Replacements in an antibody Fv against a bacterial N-acetyltransferase domain

The starting design was an antibody Fv directed at a bacterial N-acetyltransferase domain-containing protein. Every structure and binding outcome here was computed, and none came from experiment. Numbering runs sequentially along each chain, with binder residues marked VH or VL.

Target: MKDIIWKIKSFEELSIHELYEILKVRQEVFVVEQTCYYLDADGYDQKALHLFAEKEGKVVAYSRIFPKGVKYPETSIGRVLTHPDFRNLKLGKTLIQFALETIKTRFNTTECRISAQDYLIKFYSDFGFQDTGKKYLEDDIPHTEMARK

Starting design: VH: EVQLQESGPSLVKPSQTLSLTCSVTGDSITRSVWSWIRKFPGNKLEYMGYISSSGYTYYHPSLKSRISITRDTSKNQYYLQLNSVTTEDTATYYCARGSLDYWGQGTSVTVSS VL: DIVLTQSPATLSVTPGDSVSLSCRASQSIENKLHWYQQKSHESPRLLIKYASIRMSGIPSRFSGSGSGTDFTLSINSVETEDFGMYFCQQRYKLPLTFGGGTKLEIK

Backbone model:
């Protein structure tokens, strides 16, 4: 808890070591743990703010935040994760709270749209995201588009 | 190589429950999404629903009151139950992996008295 | 539900002919359209995913194009094994929906 350092950086502000650890944890969670084989480095990281928590040199929570017009007309949050070995710290709520605060302070809006994995709909609903009715399968994983005003 | 095979009755009486099994080899049903699709006489395809890697289900709205999709991970099988069938449910039933890249061979089901 | 309209309903051709099959969506589905082939007494076979990406093992005479609402499956120089039903399917939004199909038959 007291050794957790939160950072918000553009792509250009990331050190090479921070970038490596971000890509490592994304592969550990989304590719290895979830056994979903896709190209995670999708060319959008250069357009994002990177919000992450570090503990003992490891990225233990992460998301990327897009300004309006990158993924959706609204802002967006993606690649939301907590490191499997540190989930007992329950950082997911804090991560989304910081992401929404970042959207408010850096982009001057509360509007946000996300592609949420279906098992997390209740989690995002607690932050004011509402189901838009658009549901689909992305890489064989059920998703729902959700929006926050 | 991923293979899927449907099994179950070929004839069901109206008002009864249609129960089908999909047996999967070459992949684990705890990965991906596993679907049921049916093809009516006249070549109309209908996506019925799925069960996800985490065990959550989606059902076509027109079937939601009558359909159940379940699984047994120890047998690597997933199942379709369709309650209160009518002759309108006569179709060839397919199981398929979520991207619909692998399909079973299909099983023909007739609903008739 | 997103309606997919396939045309024509039937194409009667001689082997060697080149053909185009149309699929029109009732709203934009981006590139989220797949094409399937179903021969007599067989299950459907995925040919093209995401409008234009040919699946491994599908002959190069098959190609897909389009985005938004209008999509085309092209078969250059039809072979005798190509006769059968062709279905489009959208994956933009649940429920997944299929077109009514185009039957490709020998003239």
């Amino acid at each position: 808890m007291k050794d957790i350092i939160w950072k918000i950086k553009s792509f250009e502000e990331l050190s090479i070591h921070e970038l490596y650890e971000i890509l490592k944890v994304r592969q550990e969670v989304f590719v290895v743990e979830q056994t979903c084989y896709y190209l995670d480095a999708d060319g959008y990281d250069q357009k994002a703010l990177h919000l992450f928590a570090e503990k003992e040199g490891k990225v233990v929570a992460y998301s990327r935040i897009f300004p309006k017009g990158v993924k959706y007309p609204e802002t967006s949050i993606g690649r939301v994760l907590t490191h499997p070995d540190f989930r007992n710290l329950k950082l997911g709520k804090t991560l989304i709270q910081f992401a929404l605060e970042t959207i408010k302070t850096r982009f001057n809006t509360t509007e946000c749209r996300i592609s949420a994995q279906d098992y997390l709909i209740k989690f995002y609903s607690d932050f004011g995201f509402q189901d838009t009715g658009k549901k689909y399968l992305e890489d064989d994983i059920p998703h729902t588009e959700m929006a926050r005003k | 190589e991923v293979q899927l095979q449907e099994s179950g009755p070929s004839l069901v009486k109206p008002s009864q429950t249609l129960s089908l099994t999909c047996s999967v080899t070459g992949d684990s049903i705890t990965r991906s999404v596993w679907s049921w699709i049916r093809k009516f006489p006249g070549n109309k395809l209908e996506y019925m629903g799925y069960i996800s890697s985490s065990g959550y289900t989606y059902y076509h709205p027109s079937l939601k009151s009558r359909i159940s999709i379940t699984r047994d991970t120890s047998k690597n099988q997933y199942y379709l139950q369709l309650n209160s069938v009518t002759t309108e449910d006569t179709a060839t039933y397919y199981c398929a992996r979520g991207s619909l890249d692998y399909w079973g061979q299909g099983t023909s089901v007739t609903v008739s008295s | 539900d997103i309606v997919l309209t396939q045309s024509p309903a039937t194409l009667s051709v001689t082997p060697g002919d080149s053909v185009s099959l149309s699929c029109r969506a009732s709203q934009s589905i981006e590139n989220k359209l797949h094409w399937y082939q179903q021969k007599s007494h067989e299950s459907p076979r995925l040919l093209i995913k995401y409008a234009s990406i040919r699946m491994s093992g599908i002959p190069s005479r098959f190609s897909g194009s389009g985005s938004g609402t209008d999509f085309t499956l092209s078969i250059n120089s039809v072979e005798t094994e190509d006769f059968g039903m062709y279905f489009c399917q959208q994956r933009y939004k649940l429920p997944l929906t299929f077109g009514g199909g185009t039957k490709l038959e020998i003239k």

The Fv sat on the strands and loops from target K134 to P142. Target D140 took hydrogen bonds from VH S32 and the backbone of VH S99, and a salt bridge from VL R91. VH V33, Y50 and S52 covered the nonpolar patch formed by target L137 and P142, while VH Y56 lay against target Y119. VL Y92 and K93 rested on target K134, and VL L94 paired backbone to backbone with target K135 while touching Y136. This design was the first baseline, replaced only when a variant improved on it.

In round 1, with VH S99K + VL Y92F + VL L94S in place, the binder was predicted to bind worse. The original residues had held target D140, K134 and K135 respectively. The variant could not be placed reliably, so its contacts were unknown and no single replacement could be blamed.

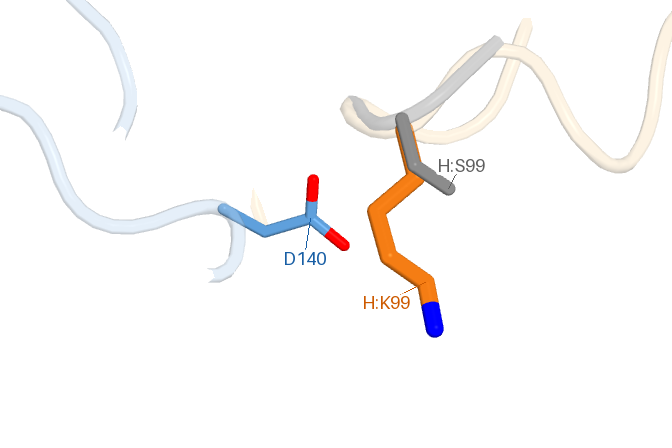
VH S99K near target D140, with the variant laid onto the earlier design's pose, the old side chain gray, the new one orange and target residues blue. In every panel, a dashed line is a polar contact in that particular model; some don't hold up in repeat predictions, and the text doesn't count them.

In round 2, VH Y50Q was computed to be unfavorable. The CDR-H2 tyrosine had lain against target L137 and P142, and with glutamine no dependable pose emerged. A flexible polar amide was probably a poor substitute for a broad ring over that nonpolar surface.

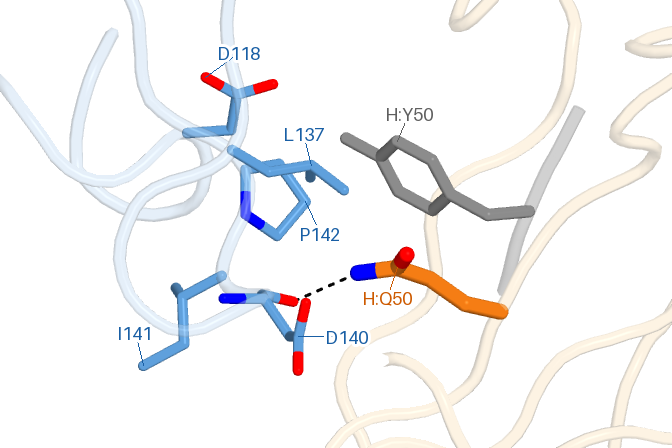
VH Y50Q with target D118, L137, D140, I141 and P142.

In round 3, the VL L96M variant was predicted to bind more tightly and became the baseline. Both leucine and methionine only grazed target L137 from CDR-L3. The more flexible methionine may have fitted better, but the contacts did not explain the gain.

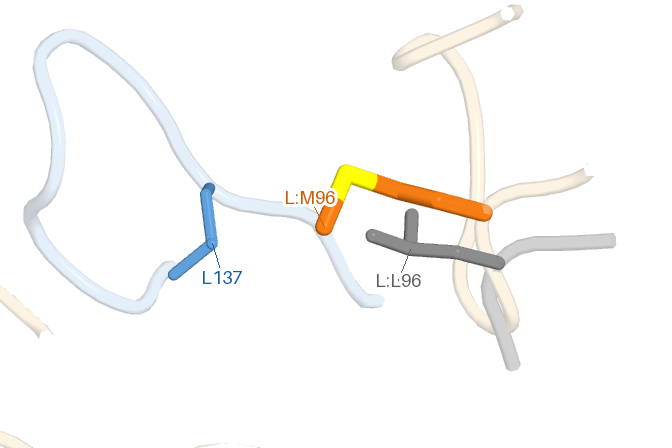
VL L96M beside target L137.

In round 4, with VH D101S in place, modelled binding stayed about the same, and the baseline stood. Neither residue kept steady contact with the target from this CDR-H3 position. Elsewhere the salt bridge from VL R91 to target D140 disappeared, apparently at little cost.

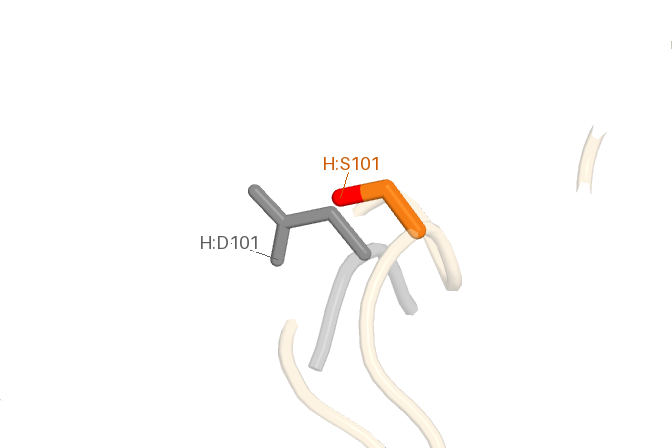
VH D101S, with no target residue close enough to be drawn.

In round 5, VL Y92D was predicted to be unfavorable and was dropped. Tyrosine had hydrogen-bonded to target K134 and lain against it. Aspartate formed a salt bridge instead, but the packing was lost and the positive VL K32 came close to the same lysine. An exposed charge pair may have been too little to offset those changes.

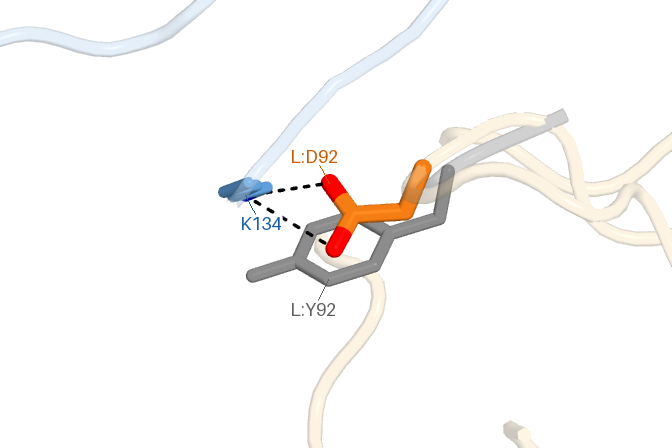
VL Y92D beside target K134.

In round 6, the VH S99Q variant was computed to bind about as tightly as the baseline and was not kept. The CDR-H3 serine by now bonded to target D140 through both backbone and side chain. Glutamine preserved the backbone bond and traded the other for packing, while the VL R91 salt bridge again fell away.

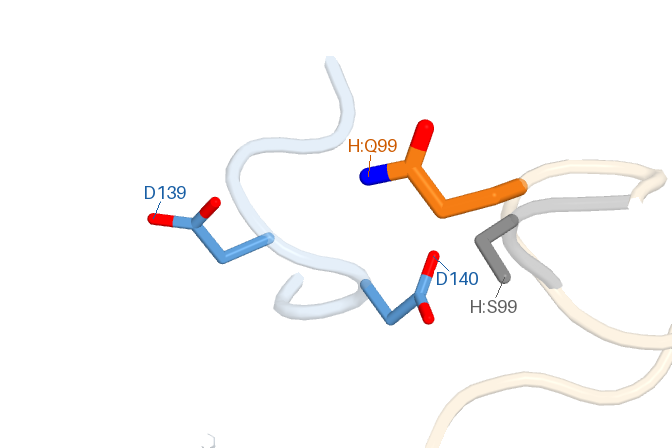
VH S99Q with target D139 and D140.

In round 7, with VH S32R + VH Y50F + VL Y92W in place, predicted binding hardly moved, so the baseline stayed. Arginine rested on target D140 where serine had hydrogen-bonded, and the VL R91 bridge was lost. Phenylalanine still covered target L137 and P142, and tryptophan lay on K134 without a hydrogen bond. The rings seemed to matter more than the hydroxyls, though opposing effects could have cancelled.

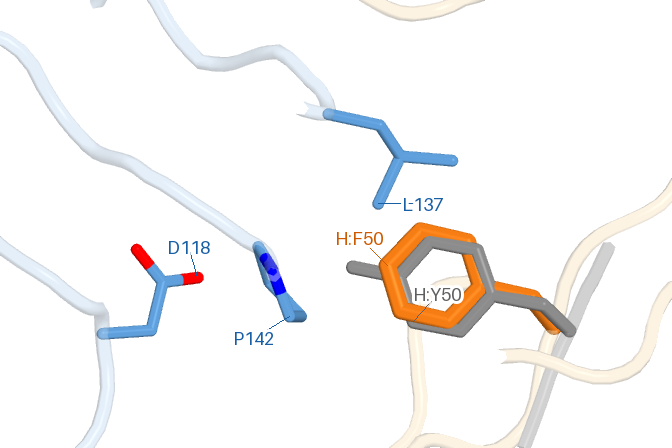
VH Y50F with target D118, L137 and P142.

In round 8, VH S54K was computed to be favorable and was carried forward. Serine had made no lasting contact from CDR-H2, whereas lysine reached target Y119. Its long hydrocarbon stem and terminal charge both suit an aromatic ring, which plausibly accounted for the gain.

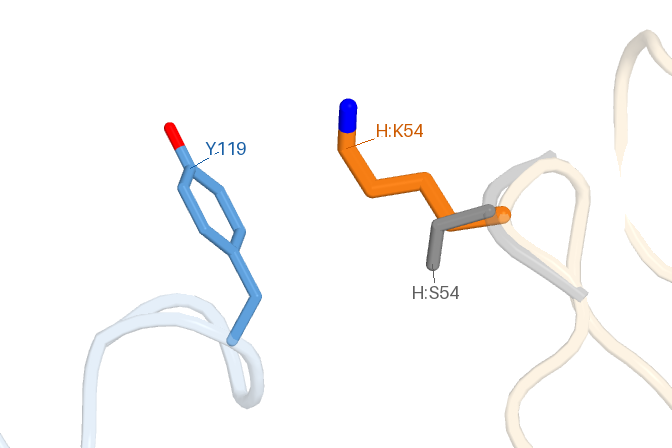
VH S54K beside target Y119.

In round 9, the VH S32V variant was predicted to bind about as tightly as the baseline and was set aside. Valine exchanged the hydrogen bond to target D140 for packing. Its CDR-H1 neighbors gained bonds, VH R31 to the backbone of target T35 and VH V33 backbone to backbone with D140, perhaps balancing the loss.

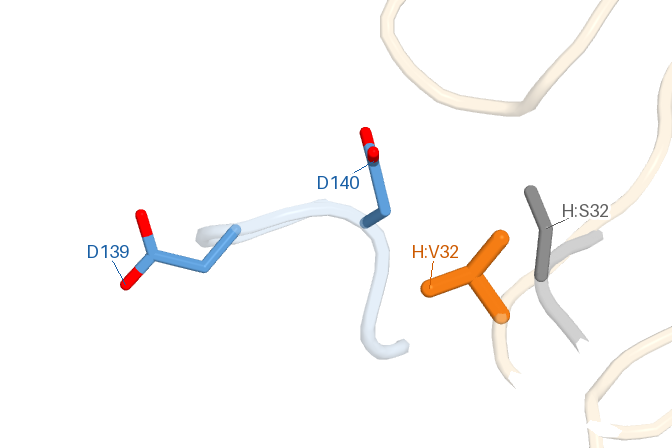
VH S32V with target D139 and D140.

In round 10, with VH S32V + VH V33A + VH Y56S in place, the binder was predicted to bind better, and all three entered the baseline. VH V32 again lay against target D140. VH A33 gave up valine's packing on target L137 and P142 and made the backbone bond to D140, while VH S56 lost tyrosine's contact with Y119. VH R31 bonded to the backbone of target T35 and settled against T35 and Y37. The VL R91 bridge and the VL K93 contact with target K134 were lost. Smaller side chains may have let CDR-H1 seat more closely. VH S32V alone had not sufficed, but the shares of the other two could not be separated.

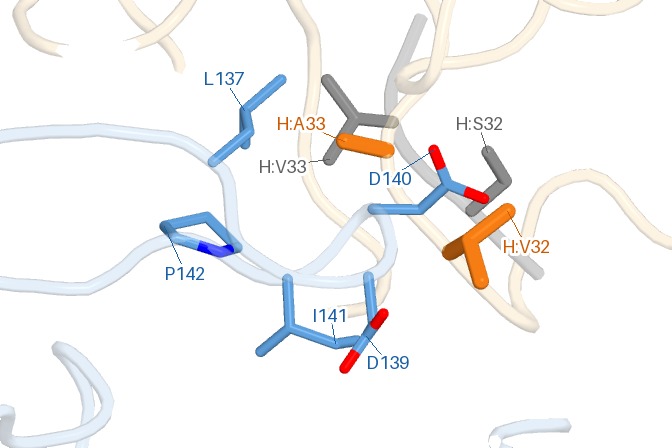
VH V33A and VH S32V with target L137, D139, D140, I141 and P142.

In round 11, VL R91L was predicted to be favorable and joined the baseline. With its salt bridge already gone, arginine had only brushed target Y136 and L137. Leucine brushed Y136, and VL K93 regained its contact with target K134. Removing an unpaired charge beside nonpolar residues was a likely benefit.

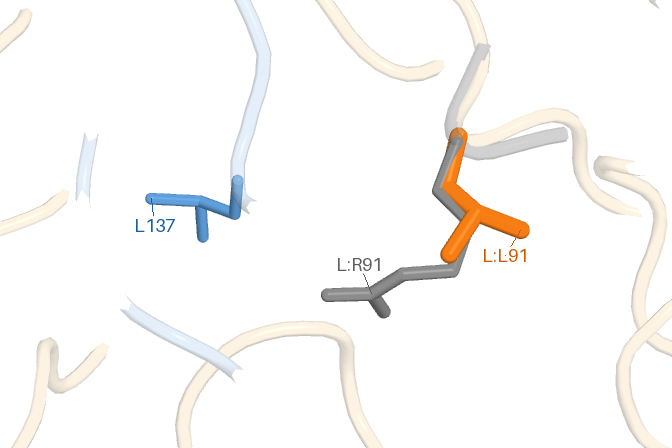
VL R91L beside target L137.

In round 12, the VH G98D variant was computed to bind far less tightly and was rejected. The CDR-H3 glycine had sat just within reach of target L137 and D140, and the variant had no trustworthy pose. Aspartate probably crowded this spot and brought a negative charge toward D140.

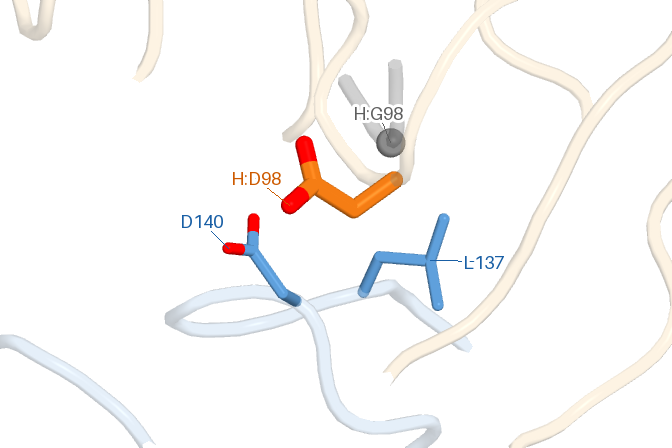
VH G98D with target L137 and D140.

In round 13, with VH S99I in place, predicted binding was worse, and serine stayed. Isoleucine kept the backbone bond to target D140 but swapped the side-chain bond for packing. Glutamine had made the same trade without penalty in an earlier baseline, so a branched, nonpolar group beside the carboxylate was a likelier cause than the lost bond alone.

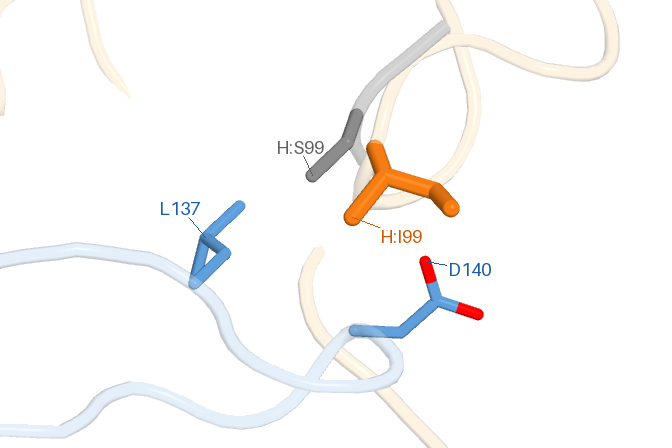
VH S99I with target L137 and D140.

In round 14, VL E30D had essentially no computed effect and was not adopted. It shortened a CDR-L1 side chain while keeping its charge, and neither version engaged the target steadily.

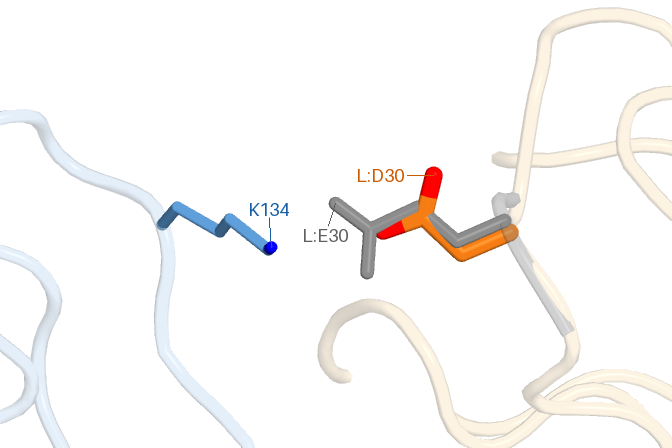
VL E30D near target K134.

In round 15, the VH G98V + VH S99Y + VL Y92F variant was predicted to bind far less tightly and was discarded. The original residues had skimmed target L137 and D140, bonded to D140, and held K134, respectively. No reliable pose was found. Added bulk in CDR-H3 was a plausible cause, though this round could not isolate it.

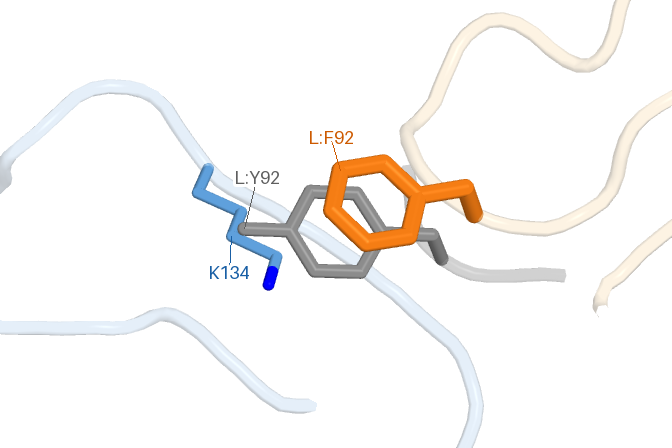
VL Y92F, one of the three replacements, near target K134.

In round 16, with VL Y92F alone in place, modelled binding was about the same, and tyrosine was retained. Phenylalanine lost the hydrogen bond to target K134 but kept the packing. The hydroxyl therefore seemed dispensable, which pointed to the accompanying replacements as the trouble in rounds 1 and 15.

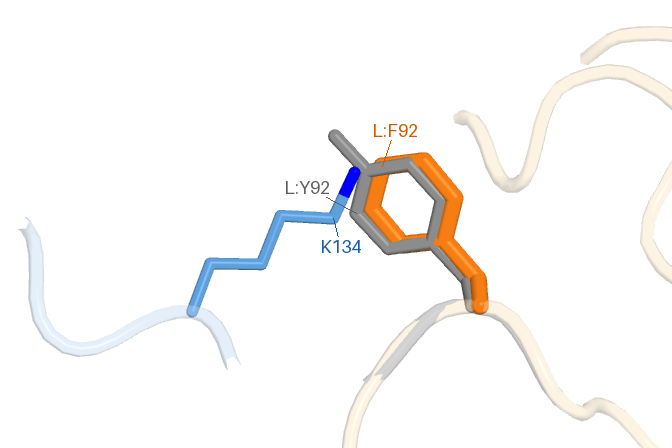
VL Y92F beside target K134.

The best design was the round 11 variant, carrying VH S32V + V33A + S54K + Y56S and VL R91L + L96M. It was predicted to bind far better than the start, with a confidently modelled interface in which VH A33 and VL M96 now both lay against target L137.

Final design: VH: EVQLQESGPSLVKPSQTLSLTCSVTGDSITRVAWSWIRKFPGNKLEYMGYISSKGSTYYHPSLKSRISITRDTSKNQYYLQLNSVTTEDTATYYCARGSLDYWGQGTSVTVSS VL: DIVLTQSPATLSVTPGDSVSLSCRASQSIENKLHWYQQKSHESPRLLIKYASIRMSGIPSRFSGSGSGTDFTLSINSVETEDFGMYFCQQLYKLPMTFGGGTKLEIK

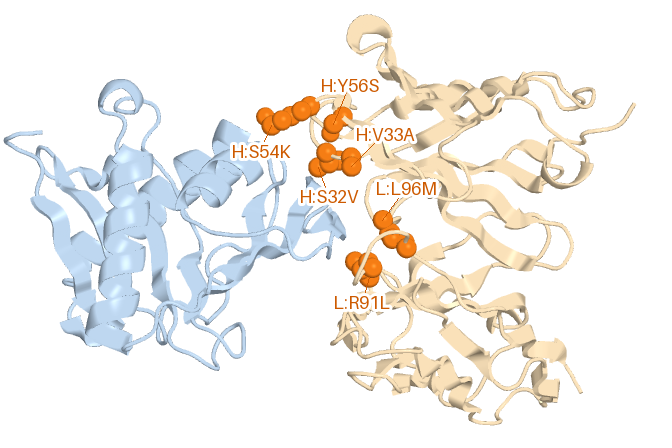
The whole final complex, with the target pale blue, the binder pale orange and the side chains that differ from the start as orange spheres.

Against this target, the predictions favored backbone hydrogen bonds from VH A33 and S99 to target D140, and from VL L94 to target K135. They favored aromatic rings at VH 50, over target L137 and P142, and at VL 92, along K134. Lysine at VH 54 reached target Y119, and VH R31 extended the interface to T35 and Y37 when valine occupied VH 32. That valine helped only in combination with small residues at VH 33 and 56. Leucine at VL 91 and methionine at VL 96 suited the edge near target Y136 and L137, and CDR-H3 did best with glycine at VH 98 and a polar residue such as serine at VH 99. The predictions argued against aspartate or probably any bulk at VH 98, isoleucine at VH 99, and giving up either ring for a smaller polar group, even one that made a salt bridge.